Biochemist: The target is a cyanobacterial 2Fe-2S ferredoxin-type domain-containing protein: MMIIQVRFLPDDITIEAQPGEPMLEVAKRAGISIPTGCLMGSCHACEVELEDGTPICACISAIPPGSQSITISLYTDLGW

The starting binder is an antibody Fv: VH: QVQLQESGPGLVKPSETLSLTCTVSGFSVSDARNHWVRQAPGKGLEWLGVINSNRNTKYNTPFTSRLTISVDTSKNQFSLKLSSVTAADTAVYYCARLGKLQHWHWGQGTLVTVSS VL: EIVLTQSPDFQSVTPKEKVTITCRASQSIRALLHWYQQKPDQSPKLLIKHYTILMSGIPSRFSGSGSGTDFTLTINSLEAEDAATYYCQQHYEIPLTFGQGTKLEIK

Predicted complex (target, then binder):
């Protein structure tokens, strides 16, 4: 069974996932809320950043195969 | 290409108001949190305050009575006013922008000297 | 207010050697710790965000590690252009605070 370590920032929570799992479902399993809107990738409310700086829309993305780990950074507002 | 540039007088007399403007290009000043940071000569970095996209401000505690940060969307600028300055306020002043996903952009800094 | 304490304050270093700079937070700040490099007469330059993520264009000899309250910046093979002052900065709560700085010089 292929297991991918998915690290969510800034909360610094790591969870196991399989390739092809919907990214929002993996985040939900980790207790991480990713904002959503259109769920179609056009409004960018669900935009997150991969470790290399690439922005992606989590609502239409799945956990990619090929790497043993992936880091996903969320937008942080800190309440202000 | 996001760029920030500080401008304003380099010399301010004690007890007067230090006034600086940060001109932003490459994005709207309304799309980010806009910060001021300063550094006294030979010293470390000191965060002064922030104005966010909905124009709420937060100031570092020592400056709450003297500091005003504001935005002018028509000129794509944000500004700092620091009243009642003393020699302790001599520093390089930086404007900085925190965009979505923690992308920090810094201006070049401008030295302000408080002297009679 | 969260105090960040860096160590050492100053270090004189031979090129090609490994350099380690530490930053200790007065309380847990999760992953919200950033590292900056500042050369004379320049603005701070973000090297690492969230204590592990190397910013684009930063050489791979820089890395970050740590957990919660204790964070480390490592330069694995020092180059001459790495002579600078290094700051940690927390973004966990307002007011944002910086460490006091670590100055690296080349022997």

Where do they meet?

Structural biologist: At a site combining strand residues, including R7, E47, V48, E49 and S73, with loop residues, including P10 to D12, Y75, L78 and W80. Target residues have no prefix, while H: and L: mark the binder's heavy and light chains, each numbered sequentially. All structures and binding effects here are computational predictions, not measurements.

Biochemist: In CDR-H2, H:N52 lies against W80 and hydrogen-bonds to its backbone. Does N to Y at position H:52 reduce affinity?

Structural biologist: Yes, it reduces predicted affinity. The variant has no reliable placement on the target, so its contacts are unknown. A bulky ring may not fit beside W80.

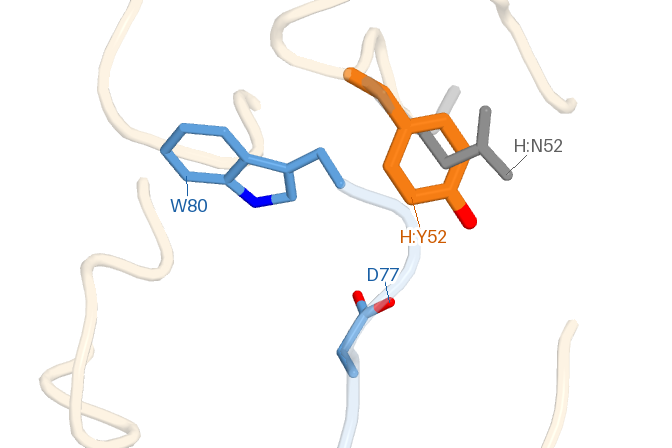
N to Y at position H:52 near D77 and W80, with the old side chain gray, the new one orange and target residues blue. Only one of the repeated predictions is pictured each time, with dashes for its possible hydrogen bonds; the discussion ignores those that don't recur across predictions.

Biochemist: L:A31, in CDR-L1, rests against P10 and D12. If we make A to I at position L:31, do we lose affinity?

Structural biologist: Yes, computed affinity falls. Again the complex is too uncertain to read, but a branched side chain could crowd the target loop where alanine fits.

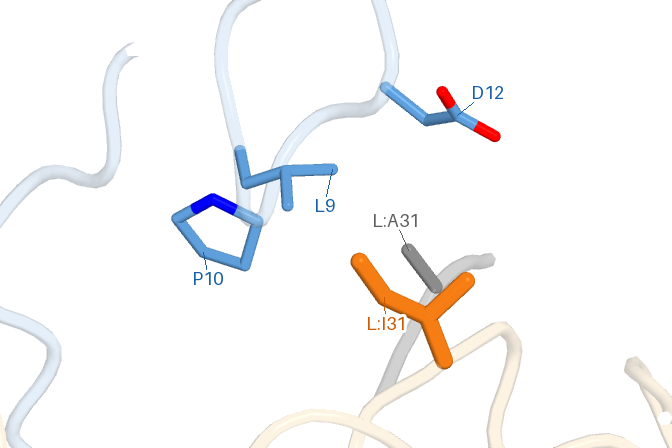
A to I at position L:31, with L9, P10 and D12.

Biochemist: L:Y51, in CDR-L2, hydrogen-bonds to R7 and D12. Is Y to T at position L:51 expected to keep, gain or lose binding?

Structural biologist: It is expected to lose binding. No dependable structure emerges, though threonine is probably too short to bridge both partners. The starting design remains the parent sequence, the one we build on.

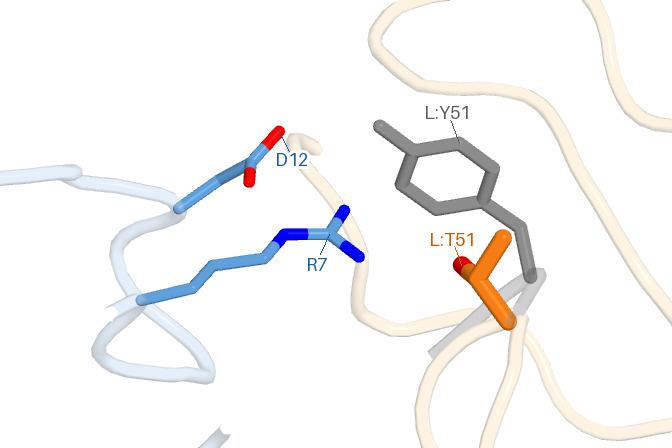
Y to T at position L:51, with R7 and D12.

Biochemist: H:L101, in CDR-H3, contacts V48 and E49. True or false: with L to F at position H:101, the binder no longer binds as well as the parent sequence.

Structural biologist: False; it is predicted to bind far better, and the mutation is carried forward. Phenylalanine keeps both contacts and adds E47, S73, L74 and Y75. Its broad ring seems to cover a surface that leucine only partly reaches.

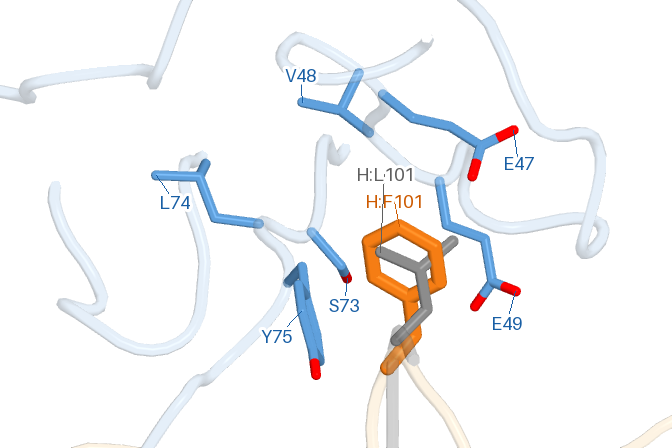
L to F at position H:101, with E47 to E49 and S73 to Y75.

Biochemist: With that ring spanning both stretches of the target, does F to M at position H:101 reduce affinity?

Structural biologist: Yes, modelled affinity drops, so phenylalanine stays. Methionine reaches only E49 and P55. Elsewhere, L:L32 meets T76 and L:L96 meets L78, while L:I94 leaves W80. Like leucine, methionine is hydrophobic but lacks a flat aromatic face, which this patch appears to prefer.

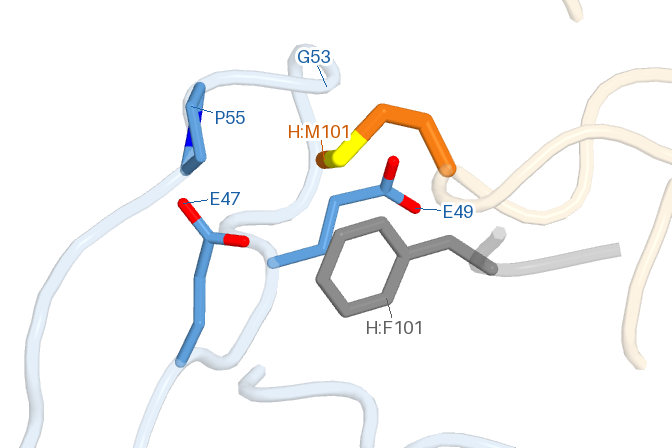
F to M at position H:101, with the old binder laid onto the new pose beside E47, E49, G53 and P55.

Biochemist: H:R33, in CDR-H1, now touches G79 and W80. If we make R to T at position H:33, do we lose affinity?

Structural biologist: No, predicted affinity is about the same. Threonine makes no lasting contact and L:I94 loses W80, which suggests that these contacts contribute little overall. The parent sequence keeps arginine.

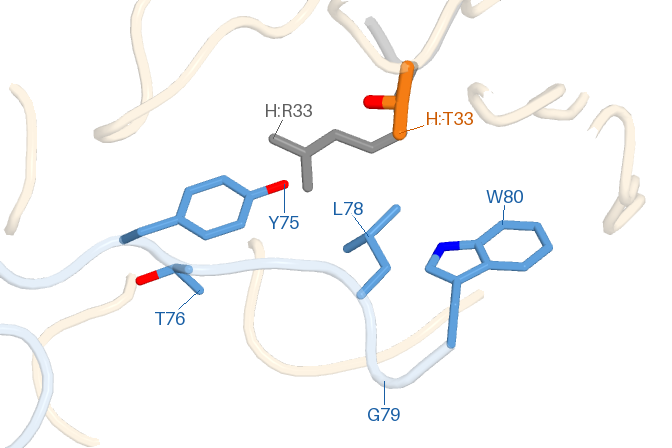
R to T at position H:33, with Y75, T76 and L78 to W80.

Biochemist: H:K100, in CDR-H3, forms a salt bridge with E47 and leans on Y75. Should K to R at position H:100 keep, gain or lose binding?

Structural biologist: It is expected to keep it. Arginine makes both interactions too, so either long, positive side chain seems to serve. Lysine stays.

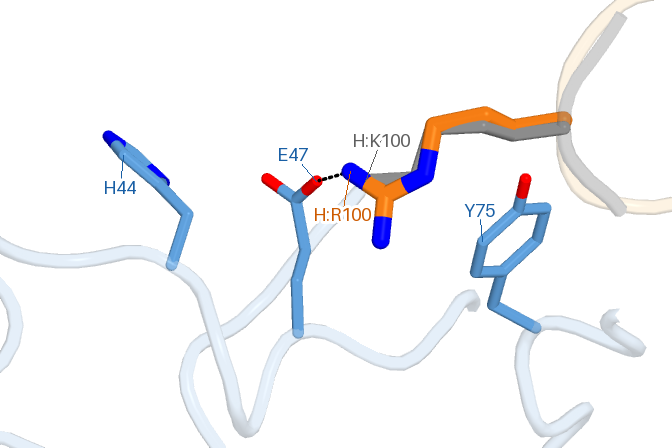
K to R at position H:100, with H44, E47 and Y75.

Biochemist: L:H91, in CDR-L3, contacts L78 and hydrogen-bonds to the W80 backbone. True or false: H to T at position L:91 weakens binding.

Structural biologist: False; computed binding improves, and this becomes the parent sequence. Threonine only grazes L78, but H:R33 shifts from W80 to L78, H:L98 also meets L78, and H:K100 gains a backbone-to-backbone hydrogen bond with T76. The smaller residue may let this target loop settle against the heavy chain.

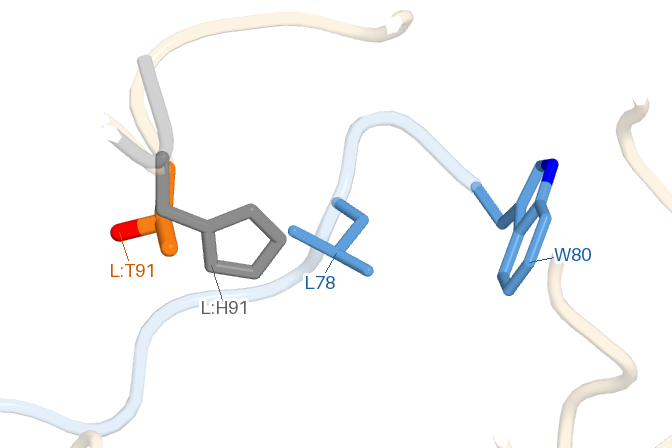
H to T at position L:91, with L78 and W80.

Biochemist: This step combines K to R at position H:58, R to K at position L:30 and I to L at position L:94. H:K58, in CDR-H2, touches W80. L:R30, in CDR-L1, touches P10 and forms a salt bridge with D11, and L:I94, in CDR-L3, brushes L78 and W80. Does the combination reduce affinity?

Structural biologist: No, it leaves predicted affinity about as it is, and the parent sequence stands. H:R58 and L:L94 contact W80, L:K30 keeps the salt bridge without P10, and H:R33 trades L78 for W80. These conservative swaps probably preserve the chemistry that matters.

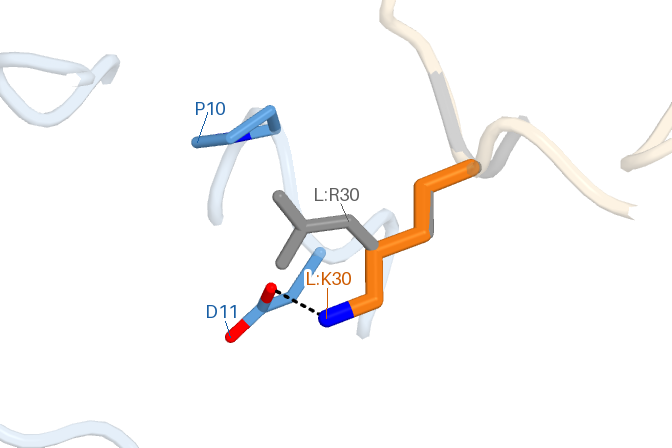
R to K at position L:30, with P10 and D11.

Biochemist: L:E93, in CDR-L3, has no consistent partner on the target. If we make E to S at position L:93, do we lose affinity?

Structural biologist: No, modelled affinity is essentially kept. Serine finds no partner either, so the position probably lies outside the working interface. The mutation is not carried forward.

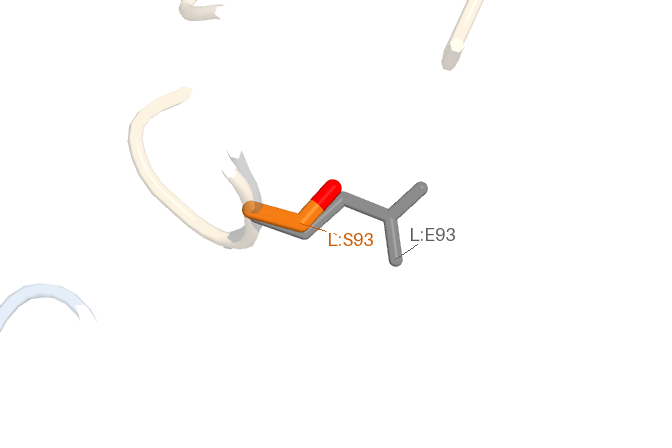
E to S at position L:93, with no target residue close enough to draw.

Biochemist: L:Y51 hydrogen-bonds to R7 and D12 and also lies against D12. Is Y to E at position L:51 expected to keep, gain or lose binding?

Structural biologist: It is expected to lose binding, so tyrosine stays. Glutamate forms a salt bridge with R7 but brings its negative charge near D12. Although L:R30 gains contact with D11, L:A31 loses D12 and H:K100 loses its bond to T76. Like threonine, glutamate apparently cannot satisfy both R7 and D12, and repulsion may add to the cost.

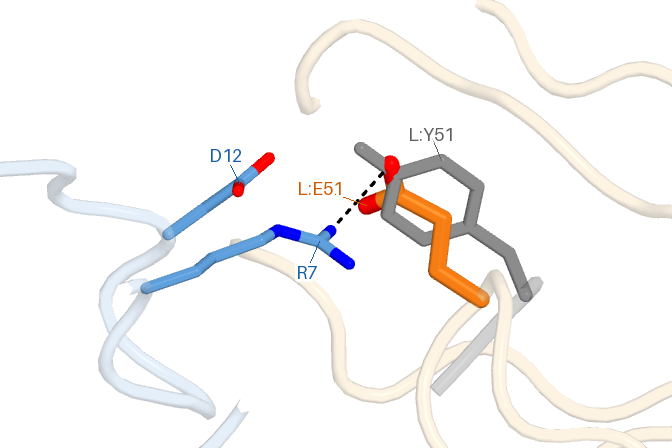
Y to E at position L:51, with R7 and D12.

Biochemist: Take R to T at position H:33, F to W at position H:101 and R to K at position L:30 together. H:R33 touches Y75 and L78 and bonds to the T76 backbone, H:F101 covers E47 to E49 and S73 to Y75, and L:R30 engages P10 and D11. True or false: this variant binds less well than the parent sequence.

Structural biologist: False; it is predicted to bind better, and all three mutations are carried forward. Tryptophan keeps the ring contacts, adding P55 and a hydrogen bond to the S73 backbone. H:T33 only skims L78, and L:K30 retains the D11 salt bridge. T76 gains a hydrogen bond from H:Q102 while losing H:K100 and L:L32. The larger ring is a plausible contributor, but no variant isolates it, so the gain belongs to the set.

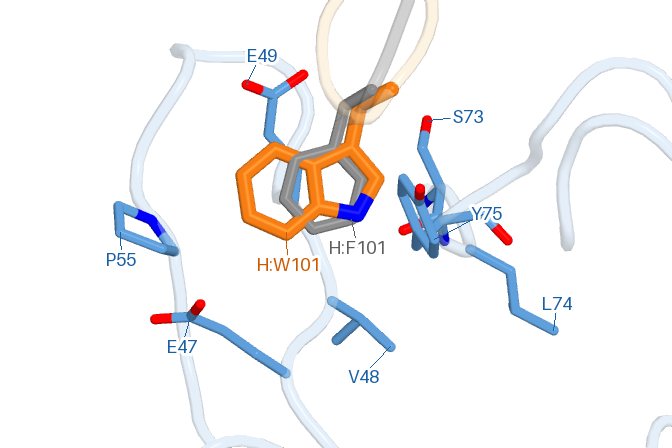
F to W at position H:101, with E47 to E49, P55 and S73 to Y75.

Biochemist: H:N56, in CDR-H2, sits against W80. Does N to S at position H:56 reduce affinity?

Structural biologist: No, computed affinity is about unchanged, and asparagine stays. Serine keeps the contact and adds a hydrogen bond to W80. The contacts do not explain why that brings no benefit.

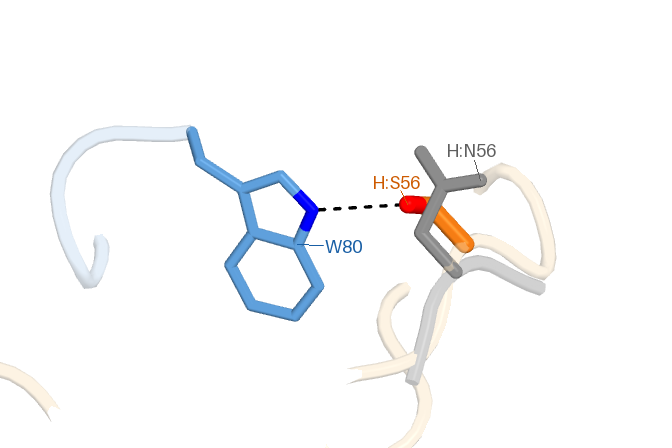
N to S at position H:56, with W80.

Biochemist: H:N52 still touches W80, now without its hydrogen bond. If we make N to Y at position H:52 in this parent sequence, do we lose affinity?

Structural biologist: Yes, predicted affinity falls sharply, and the mutation is dropped. As before, there is no trustworthy structure to inspect, so crowding near W80 remains an inference.

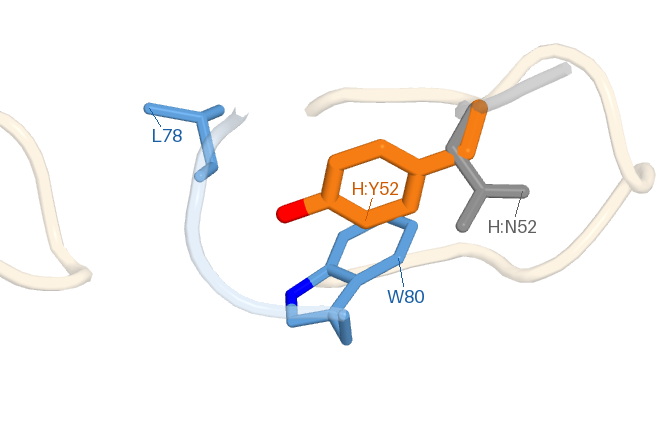
N to Y at position H:52, with the variant laid onto the earlier design's pose beside L78 and W80.

Biochemist: Consider H to Q at position H:35, N to E at position H:52 and L to V at position H:98. H:H35, in CDR-H1, brushes L78, H:N52 contacts W80, and H:L98, in CDR-H3, rests on L78. Should the combination keep, gain or lose binding?

Structural biologist: It is expected to lose binding, so the parent sequence stands. H:Q35 lightly touches L78 and W80, and H:V98 keeps L78, but H:E52 only grazes W80 and H:N56 loses it. A looser fit around W80 may be responsible, though no single mutation can be blamed.

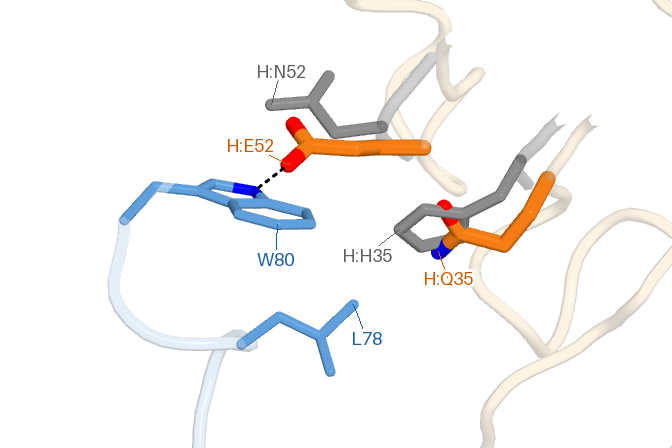
N to E at position H:52 and H to Q at position H:35, with L78 and W80.

Biochemist: Which design ranks highest overall?

Structural biologist: The one with H:T33, H:W101, L:K30 and L:T91, predicted to bind far better than the start through a confidently modelled interface: VH: QVQLQESGPGLVKPSETLSLTCTVSGFSVSDATNHWVRQAPGKGLEWLGVINSNRNTKYNTPFTSRLTISVDTSKNQFSLKLSSVTAADTAVYYCARLGKWQHWHWGQGTLVTVSS VL: EIVLTQSPDFQSVTPKEKVTITCRASQSIKALLHWYQQKPDQSPKLLIKHYTILMSGIPSRFSGSGSGTDFTLTINSLEAEDAATYYCQQTYEIPLTFGQGTKLEIK

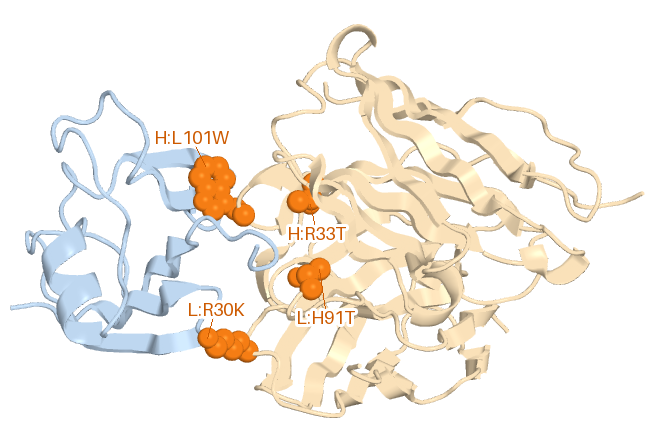
The whole final complex, with the target pale blue, the binder pale orange and side chains that differ from the start as orange spheres.

Biochemist: What does this target want from a binder?

Structural biologist: Most clearly, the predictions favor a large aromatic side chain at H:101, covering E47 to E49 and S73 to Y75. They also favor threonine over histidine at L:91 near L78, tyrosine at L:51 to bridge R7 and D12, a small alanine at L:31 against P10 and D12, and a compact, neutral asparagine at H:52 beside W80. Positive residues at H:100 and L:30 pair with E47 and D11, and either lysine or arginine appears acceptable. H:33, H:56 and L:93 tolerate the small polar replacements tried.

The predictions argue against added bulk at L:31 or H:52, a short or acidic residue at L:51, and leucine or methionine in place of the ring at H:101.